# Mutations in a nanobody designed against an archaeal DUF371 domain-containing protein

Target sequence: MEITIVGTGHKNINATHKTTLEITKEPYLTPTGDCIVGINIDKSMVDFSEEIREKIRSSDKIIVEIIVGDLKETIVGKGHKDLILNHPTDIVIRKSNFICPRTLIINADKSANDLNREIVERLKKGENLIFKIIIL

Starting nanobody sequence, numbered sequentially: QVQLQESGGGLVQAGGSLRLSCAASGRTFGIRDMAWFRQTPGKEREFVAAIDLRSGITLYADSVKGRLTISRGNAKNTVSLQMNVLKPDDTAVYYCAAHTLRDDDRGDYWGQGTQVTVSS

All structures and binding changes come from a computational model that evaluates predicted interfaces, not from measurement.

## His99Phe and Asp103Phe

As a result of His99Phe and Asp103Phe in CDR3, predicted affinity falls far below that of the starting design, which remains the current lead. His99 hydrogen-bonds to target Arg94 and packs against target Thr20 and Phe98, while Asp103 contacts target Thr16 and Asp34. The variant cannot be placed reliably on the target. Bulky nonpolar rings may suit these polar surroundings poorly, but their separate effects are unknown.

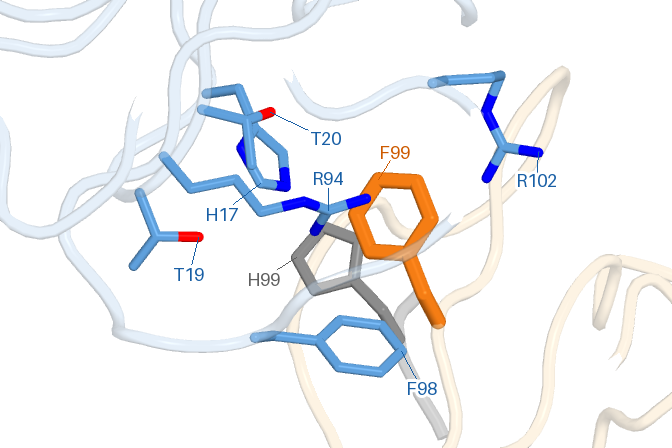
His99Phe near target Arg94 and Phe98, with the old side chain gray, the new one orange and target residues blue. The close-ups each come from a single predicted structure, whose polar contacts are dashed; the description keeps to bonds found in a majority of the models.

## Leu101Arg and Asp103Ser

For the CDR3 variant Leu101Arg/Asp103Ser, the predicted result is a gain in binding, and it becomes the current lead. Leu101 only grazes the target, whereas arginine forms salt bridges with target Glu22, Glu26 and Asp90 and a backbone hydrogen bond with target Asp34. This acidic cluster plausibly outweighs repulsion from nearby target Arg102. Ser103 removes a negative charge beside target Asp34 and hydrogen-bonds to the backbone of target Thr16, so either mutation could contribute.

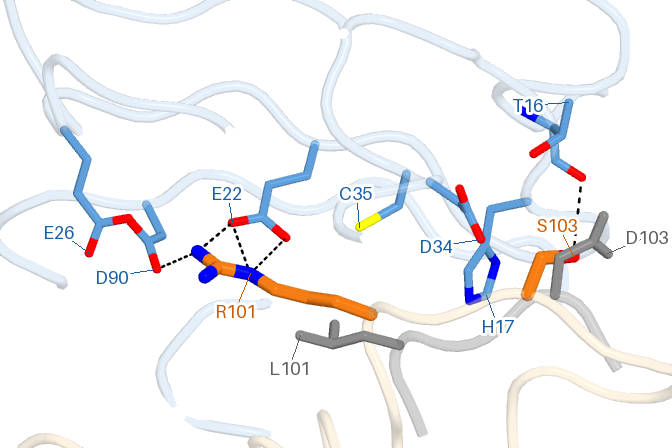
Leu101Arg and Asp103Ser with target Thr16, Glu22, Glu26, Asp34 and Asp90.

## Asp108Glu

Were the binder to take on Asp108Glu in CDR3, predicted binding would improve, so this mutation is carried forward. The longer acid keeps the hydrogen bond to target Ser96 and the packing against target Phe98. However, the salt bridge to target Arg94 disappears, as does the bond from binder Ser103 to the backbone of target Thr16. The contacts do not explain the gain.

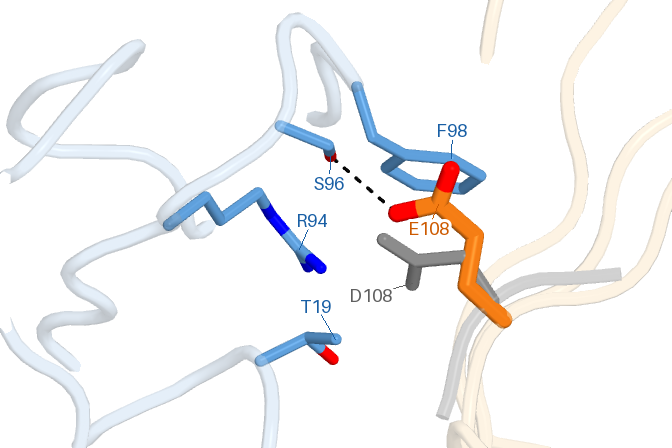
Asp108Glu with target Arg94, Ser96 and Phe98.

## Ala97Phe and Arg102Phe

With Ala97Phe and Arg102Phe installed in CDR3, the nanobody is predicted to be a far inferior binder to the current lead. Position 97 still touches target Phe98, but binder His99 and Glu108 no longer do, which suggests crowding. Binder position 102 trades a backbone hydrogen bond to target His17 for packing against target Thr32.

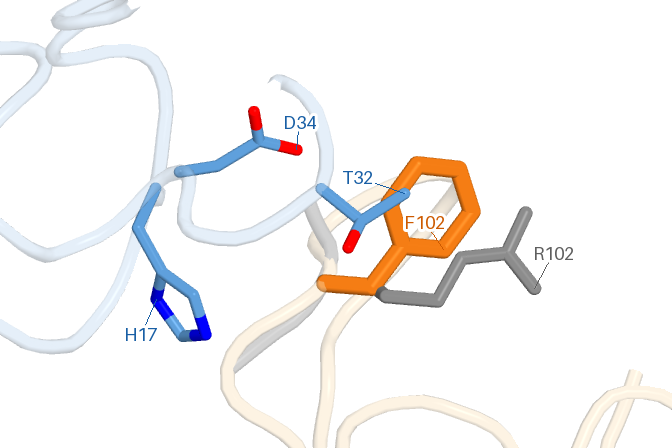
Arg102Phe with target His17, Thr32 and Asp34.

## Arg32Phe and Ser103His

Given Arg32Phe in CDR1 and Ser103His in CDR3, the variant is expected to fall far short of the current lead. Phenylalanine cannot maintain the salt bridge from Arg32 to target Asp90, although binder Arg54 picks up that partner. His103 keeps the backbone bond to target Asp34 but lacks the serine's other hydrogen bonds to target Thr16 and Asp34. Either loss could matter.

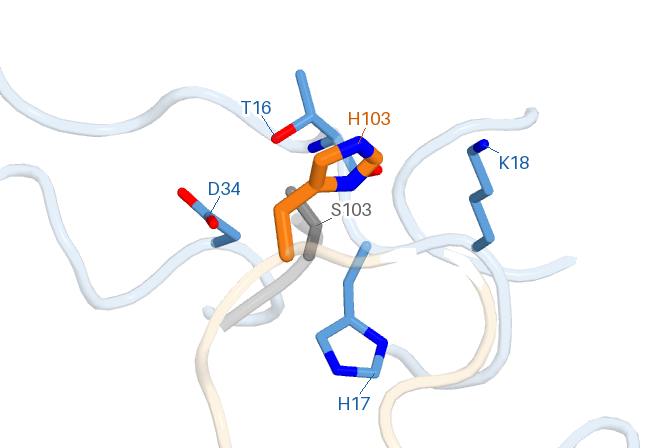
Ser103His with target Thr16, His17 and Asp34.

## Asp52Gln

As a result of Asp52Gln in CDR2, much of the predicted affinity is lost. Asp52 hydrogen-bonds to target His87 and rests against target Arg102, while the longer, neutral glutamine only brushes His87. The salt bridge from binder Arg54 to target Glu26 also breaks, suggesting that the aspartate helps position its neighbors.

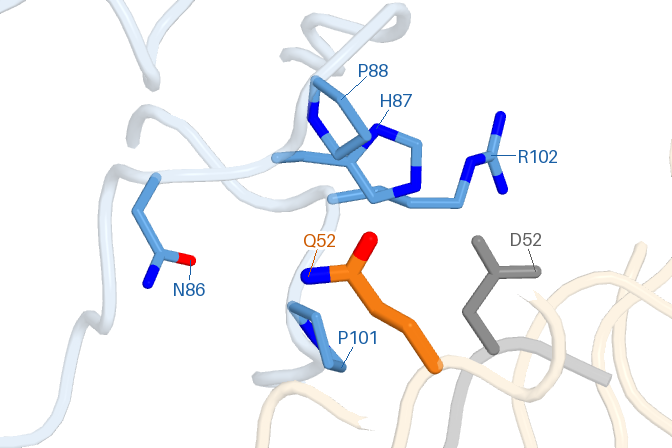
Asp52Gln with target His87, Pro101 and Arg102.

## Ser55Thr and His99Ser

For the variant with Ser55Thr in CDR2 and His99Ser in CDR3, the modelled result is a gain in binding, making it the current lead. Position 55 stays marginal beside target His87. Ser99 gives up the histidine's contacts with target Thr20 and Arg102, but hydrogen-bonds to target Arg94 and still packs against target Phe98. Binder Glu108 now forms a salt bridge with that Arg94. The smaller serine may make room for this pairing, though a contribution from Thr55 cannot be excluded.

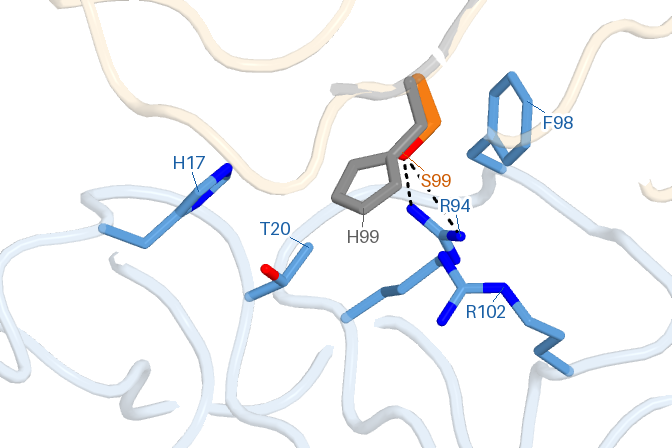
His99Ser with target Thr20, Arg94, Phe98 and Arg102.

## Arg32Asn and Ile51Phe

Were the binder to take on Arg32Asn in CDR1 and Ile51Phe in CDR2, predicted binding would drop below that of the current lead. Asn32 stays against target Arg102 without repelling it, but loses the salt bridge to target Asp90, which again passes to binder Arg54. Phe51 loses the isoleucine's faint contact with target Pro101. The broken ion pair is a plausible cause, though it is not isolated.

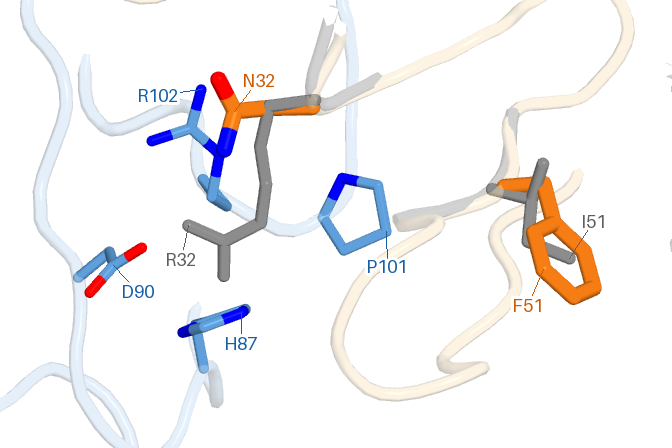
Arg32Asn and Ile51Phe with target Asp90, Pro101 and Arg102.

## Arg101Asp and Glu108Ala

With Arg101Asp and Glu108Ala installed in CDR3, the model predicts a binder inferior to the current lead. Reversing the charge at 101 gains a salt bridge to target Arg102, but forfeits those to target Glu22, Glu26 and Asp90 and sets an acid near Glu22. Ala108 still touches target Phe98 but cannot bond to target Arg94 or Ser96. Both mutations remove complementary charges, which probably accounts for the decline.

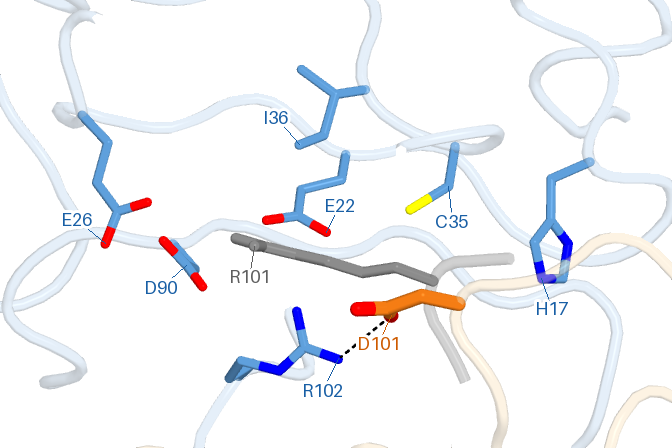
Arg101Asp with target Glu22, Glu26, Asp90 and Arg102.

## Asp52Leu and Asp105Tyr

Given Asp52Leu in CDR2 and Asp105Tyr in CDR3, the variant is expected to bind less well than the current lead. Leu52 replaces the hydrogen bond to target His87 with packing against target Pro88. Position 105, previously just grazing target Lys18, now meets target Phe98. The nanobody docks differently, so these nonpolar contacts belong to another arrangement rather than adding to the existing one.

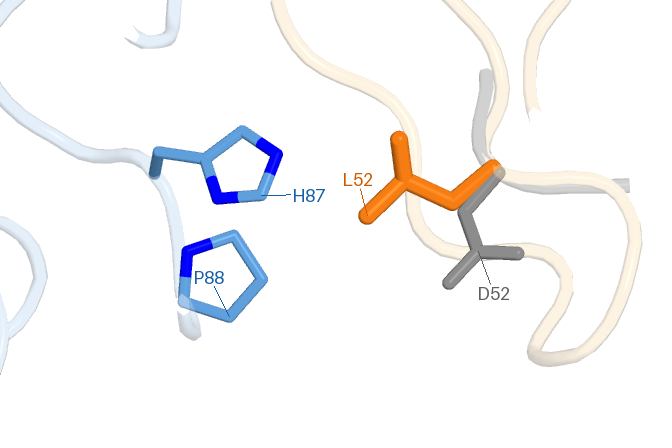
Asp52Leu with target His87 and Pro88, the old binder laid onto the new pose.

## Leu59Pro and Glu108Asp

As a result of Leu59Pro in CDR2 and Glu108Asp in CDR3, predicted affinity falls sharply. Pro59 retains the leucine's contacts with target Ile84 and Pro101 but loses target Cys100, and proline may also distort the binder's backbone. Asp108 keeps its contacts with target Ser96 and Phe98 but not the salt bridge to target Arg94. Aspartate makes that bridge in an earlier design, so length alone is an incomplete explanation.

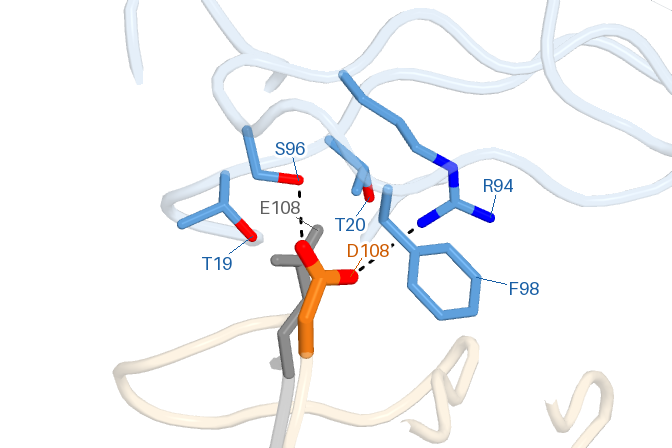
Glu108Asp with target Arg94, Ser96 and Phe98.

## Ile51Met and Ala97Ser

For the variant with Ile51Met in CDR2 and Ala97Ser in CDR3, predicted binding is roughly level with the current lead, which is retained. Met51 skims target Pro101 as isoleucine does, and Ser97 preserves the packing against target Phe98. Both replacements are close in size to the originals, which may be why the pair is tolerated.

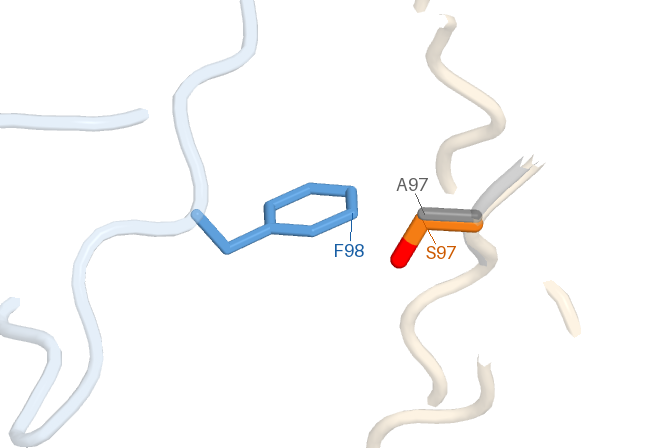
Ala97Ser beside target Phe98.

## Ala98Asp and Thr100Asn

Were the binder to take on Ala98Asp and Thr100Asn in CDR3, the result would be a loss of predicted binding. Binder position 98 remains at the fringe of target Phe98, and binder position 100 keeps its backbone hydrogen bond to target His17. These unchanged contacts leave the loss unexplained.

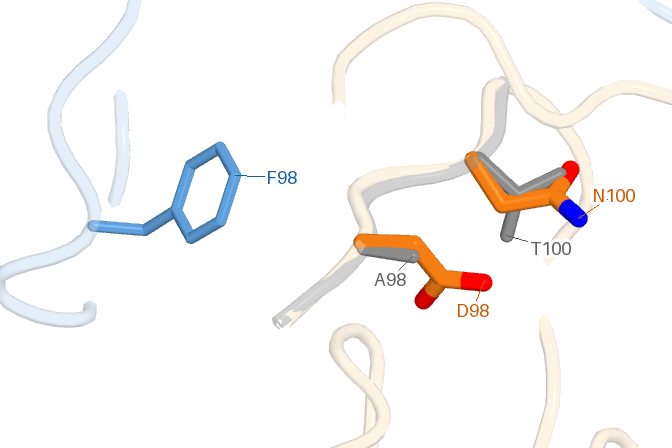
Ala98Asp and Thr100Asn with target Phe98.

## Ala50Ile and Ile51Thr

With Ala50Ile and Ile51Thr installed in CDR2, the nanobody is predicted to bind more weakly than the current lead. Ile50 adds target Pro101 to the alanine's contact with target Cys100, while Thr51 makes no stable contact. The pose shifts, and binder Asp33 loses its hold on target Arg94, Phe98 and Cys100. Extra bulk at 50 may push the binder out of register.

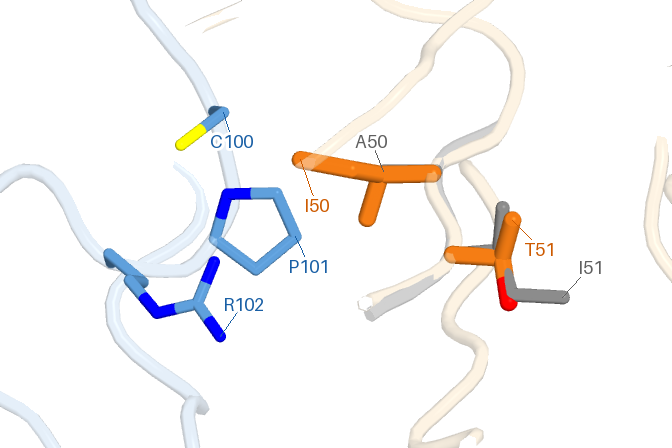
Ala50Ile and Ile51Thr with target Cys100, Pro101 and Arg102, the old binder laid onto the new pose.

## Asp52Asn

Given Asp52Asn in CDR2, the variant is expected to trail the current lead by a wide margin. Asparagine packs against target Pro101 instead of hydrogen-bonding to target His87, and binder Arg32 loses its salt bridge to target Asp90. Because asparagine nearly matches aspartate in size, the carboxylate itself appears important, consistent with the glutamine and leucine variants.

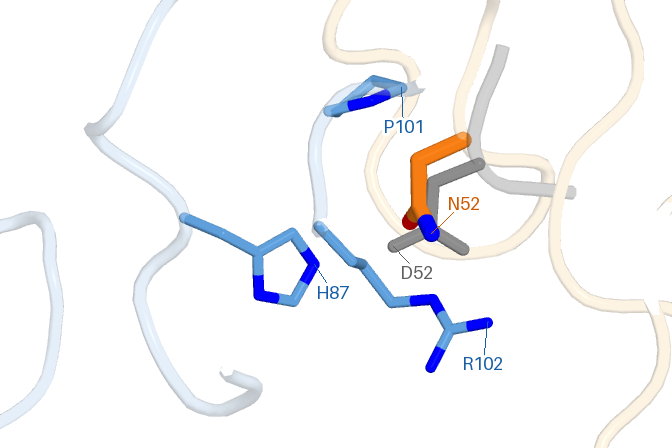
Asp52Asn with target His87, Pro101 and Arg102.

## Ala35His and Gly107Tyr

As a result of Ala35His in CDR1 and Gly107Tyr in CDR3, predicted affinity drops far below that of the current lead. Ala35 packs against target Phe98, whereas histidine only skims target Cys100 and Pro101. Tyr107 loses the glycine's light contact with target His17 and Thr19. The pose shifts and binder Asp33 separates from target Arg94 and Phe98, suggesting that at least one of the rings does not fit.

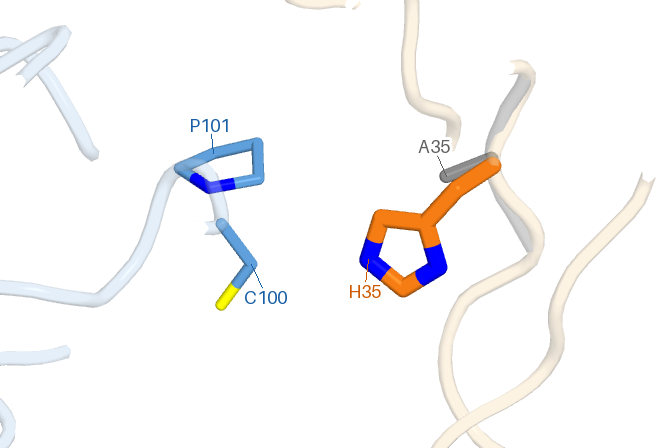
Ala35His with target Cys100 and Pro101, the old binder laid onto the new pose.

## Phe29Ser

For the CDR1 variant Phe29Ser, the computed result is approximate parity in binding with the current lead, and the mutation is not kept. Serine gives up the ring's packing against target Thr32. That contact therefore appears dispensable, and its loss in several other trials is unlikely to explain their outcomes.

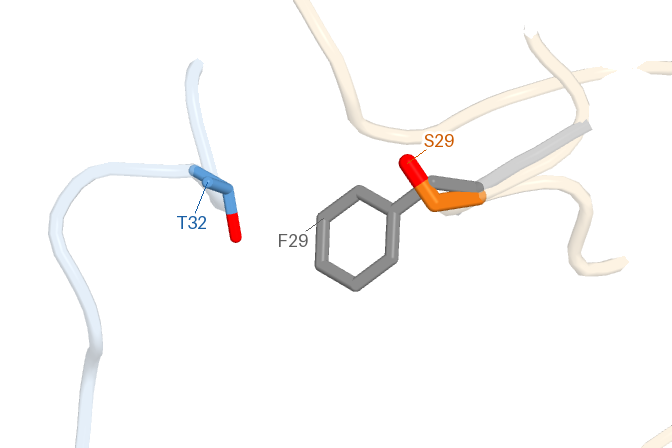
Phe29Ser beside target Thr32.

## Ala98Arg and Asp105Asn

Were the binder to take on Ala98Arg and Asp105Asn in CDR3, predicted binding would be much weaker than for the current lead. Like alanine, Arg98 scarcely meets target Phe98, and Asn105 loses a marginal contact with target Lys18. These small contact changes do not account for so large a loss.

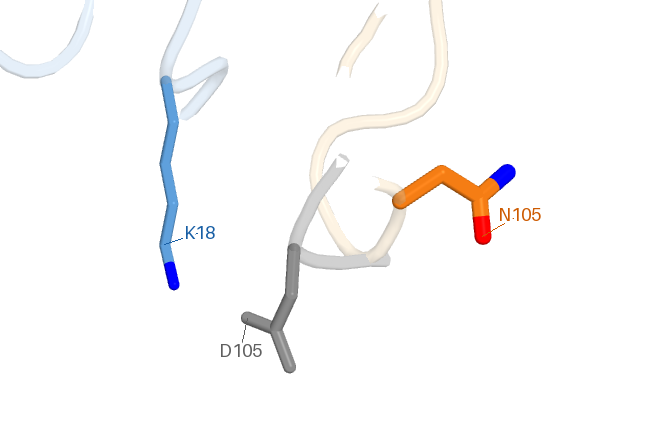
Asp105Asn near target Lys18.

## Final design and target preferences

The best design carries Ser55Thr, His99Ser, Leu101Arg, Asp103Ser and Asp108Glu. It is predicted to bind far better than the starting nanobody, and its interface is modelled with confidence.

Final sequence: QVQLQESGGGLVQAGGSLRLSCAASGRTFGIRDMAWFRQTPGKEREFVAAIDLRTGITLYADSVKGRLTISRGNAKNTVSLQMNVLKPDDTAVYYCAASTRRSDDRGEYWGQGTQVTVSS

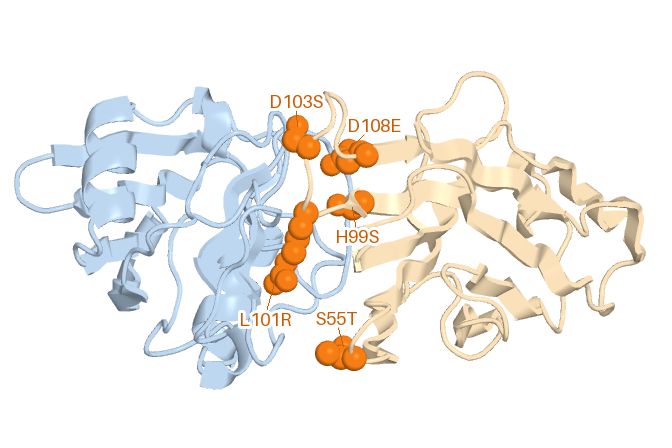
The final complex, with the target pale blue, the binder pale orange and side chains that differ from the start as orange spheres.

The predictions favor matching the target's charged patches. Arginine at binder position 101 engages target Glu22, Glu26 and Asp90, supported by binder Arg32 and Arg54. Binder Asp33 and Glu108 pair with target Arg94, and Asp33 also with target Arg102. The clearest single preference is aspartate at binder position 52, facing target His87, where even the similar amides are predicted to be very costly.

Around target Phe98 and Cys100, the predictions favor small side chains: alanine at binder positions 35 and 50, alanine or serine at 97, and serine at 99. Serine also suits binder position 103, beside target Asp34. Nonpolar binder residues Phe47, Ile57 and Leu59 cover target Ile99, Pro88 and Ile84, respectively. Mostly on the evidence of paired mutations, the predictions argue against bulky residues at the small positions, proline at binder position 59, charged residues at binder position 98, and removal of the charges that pair with the target.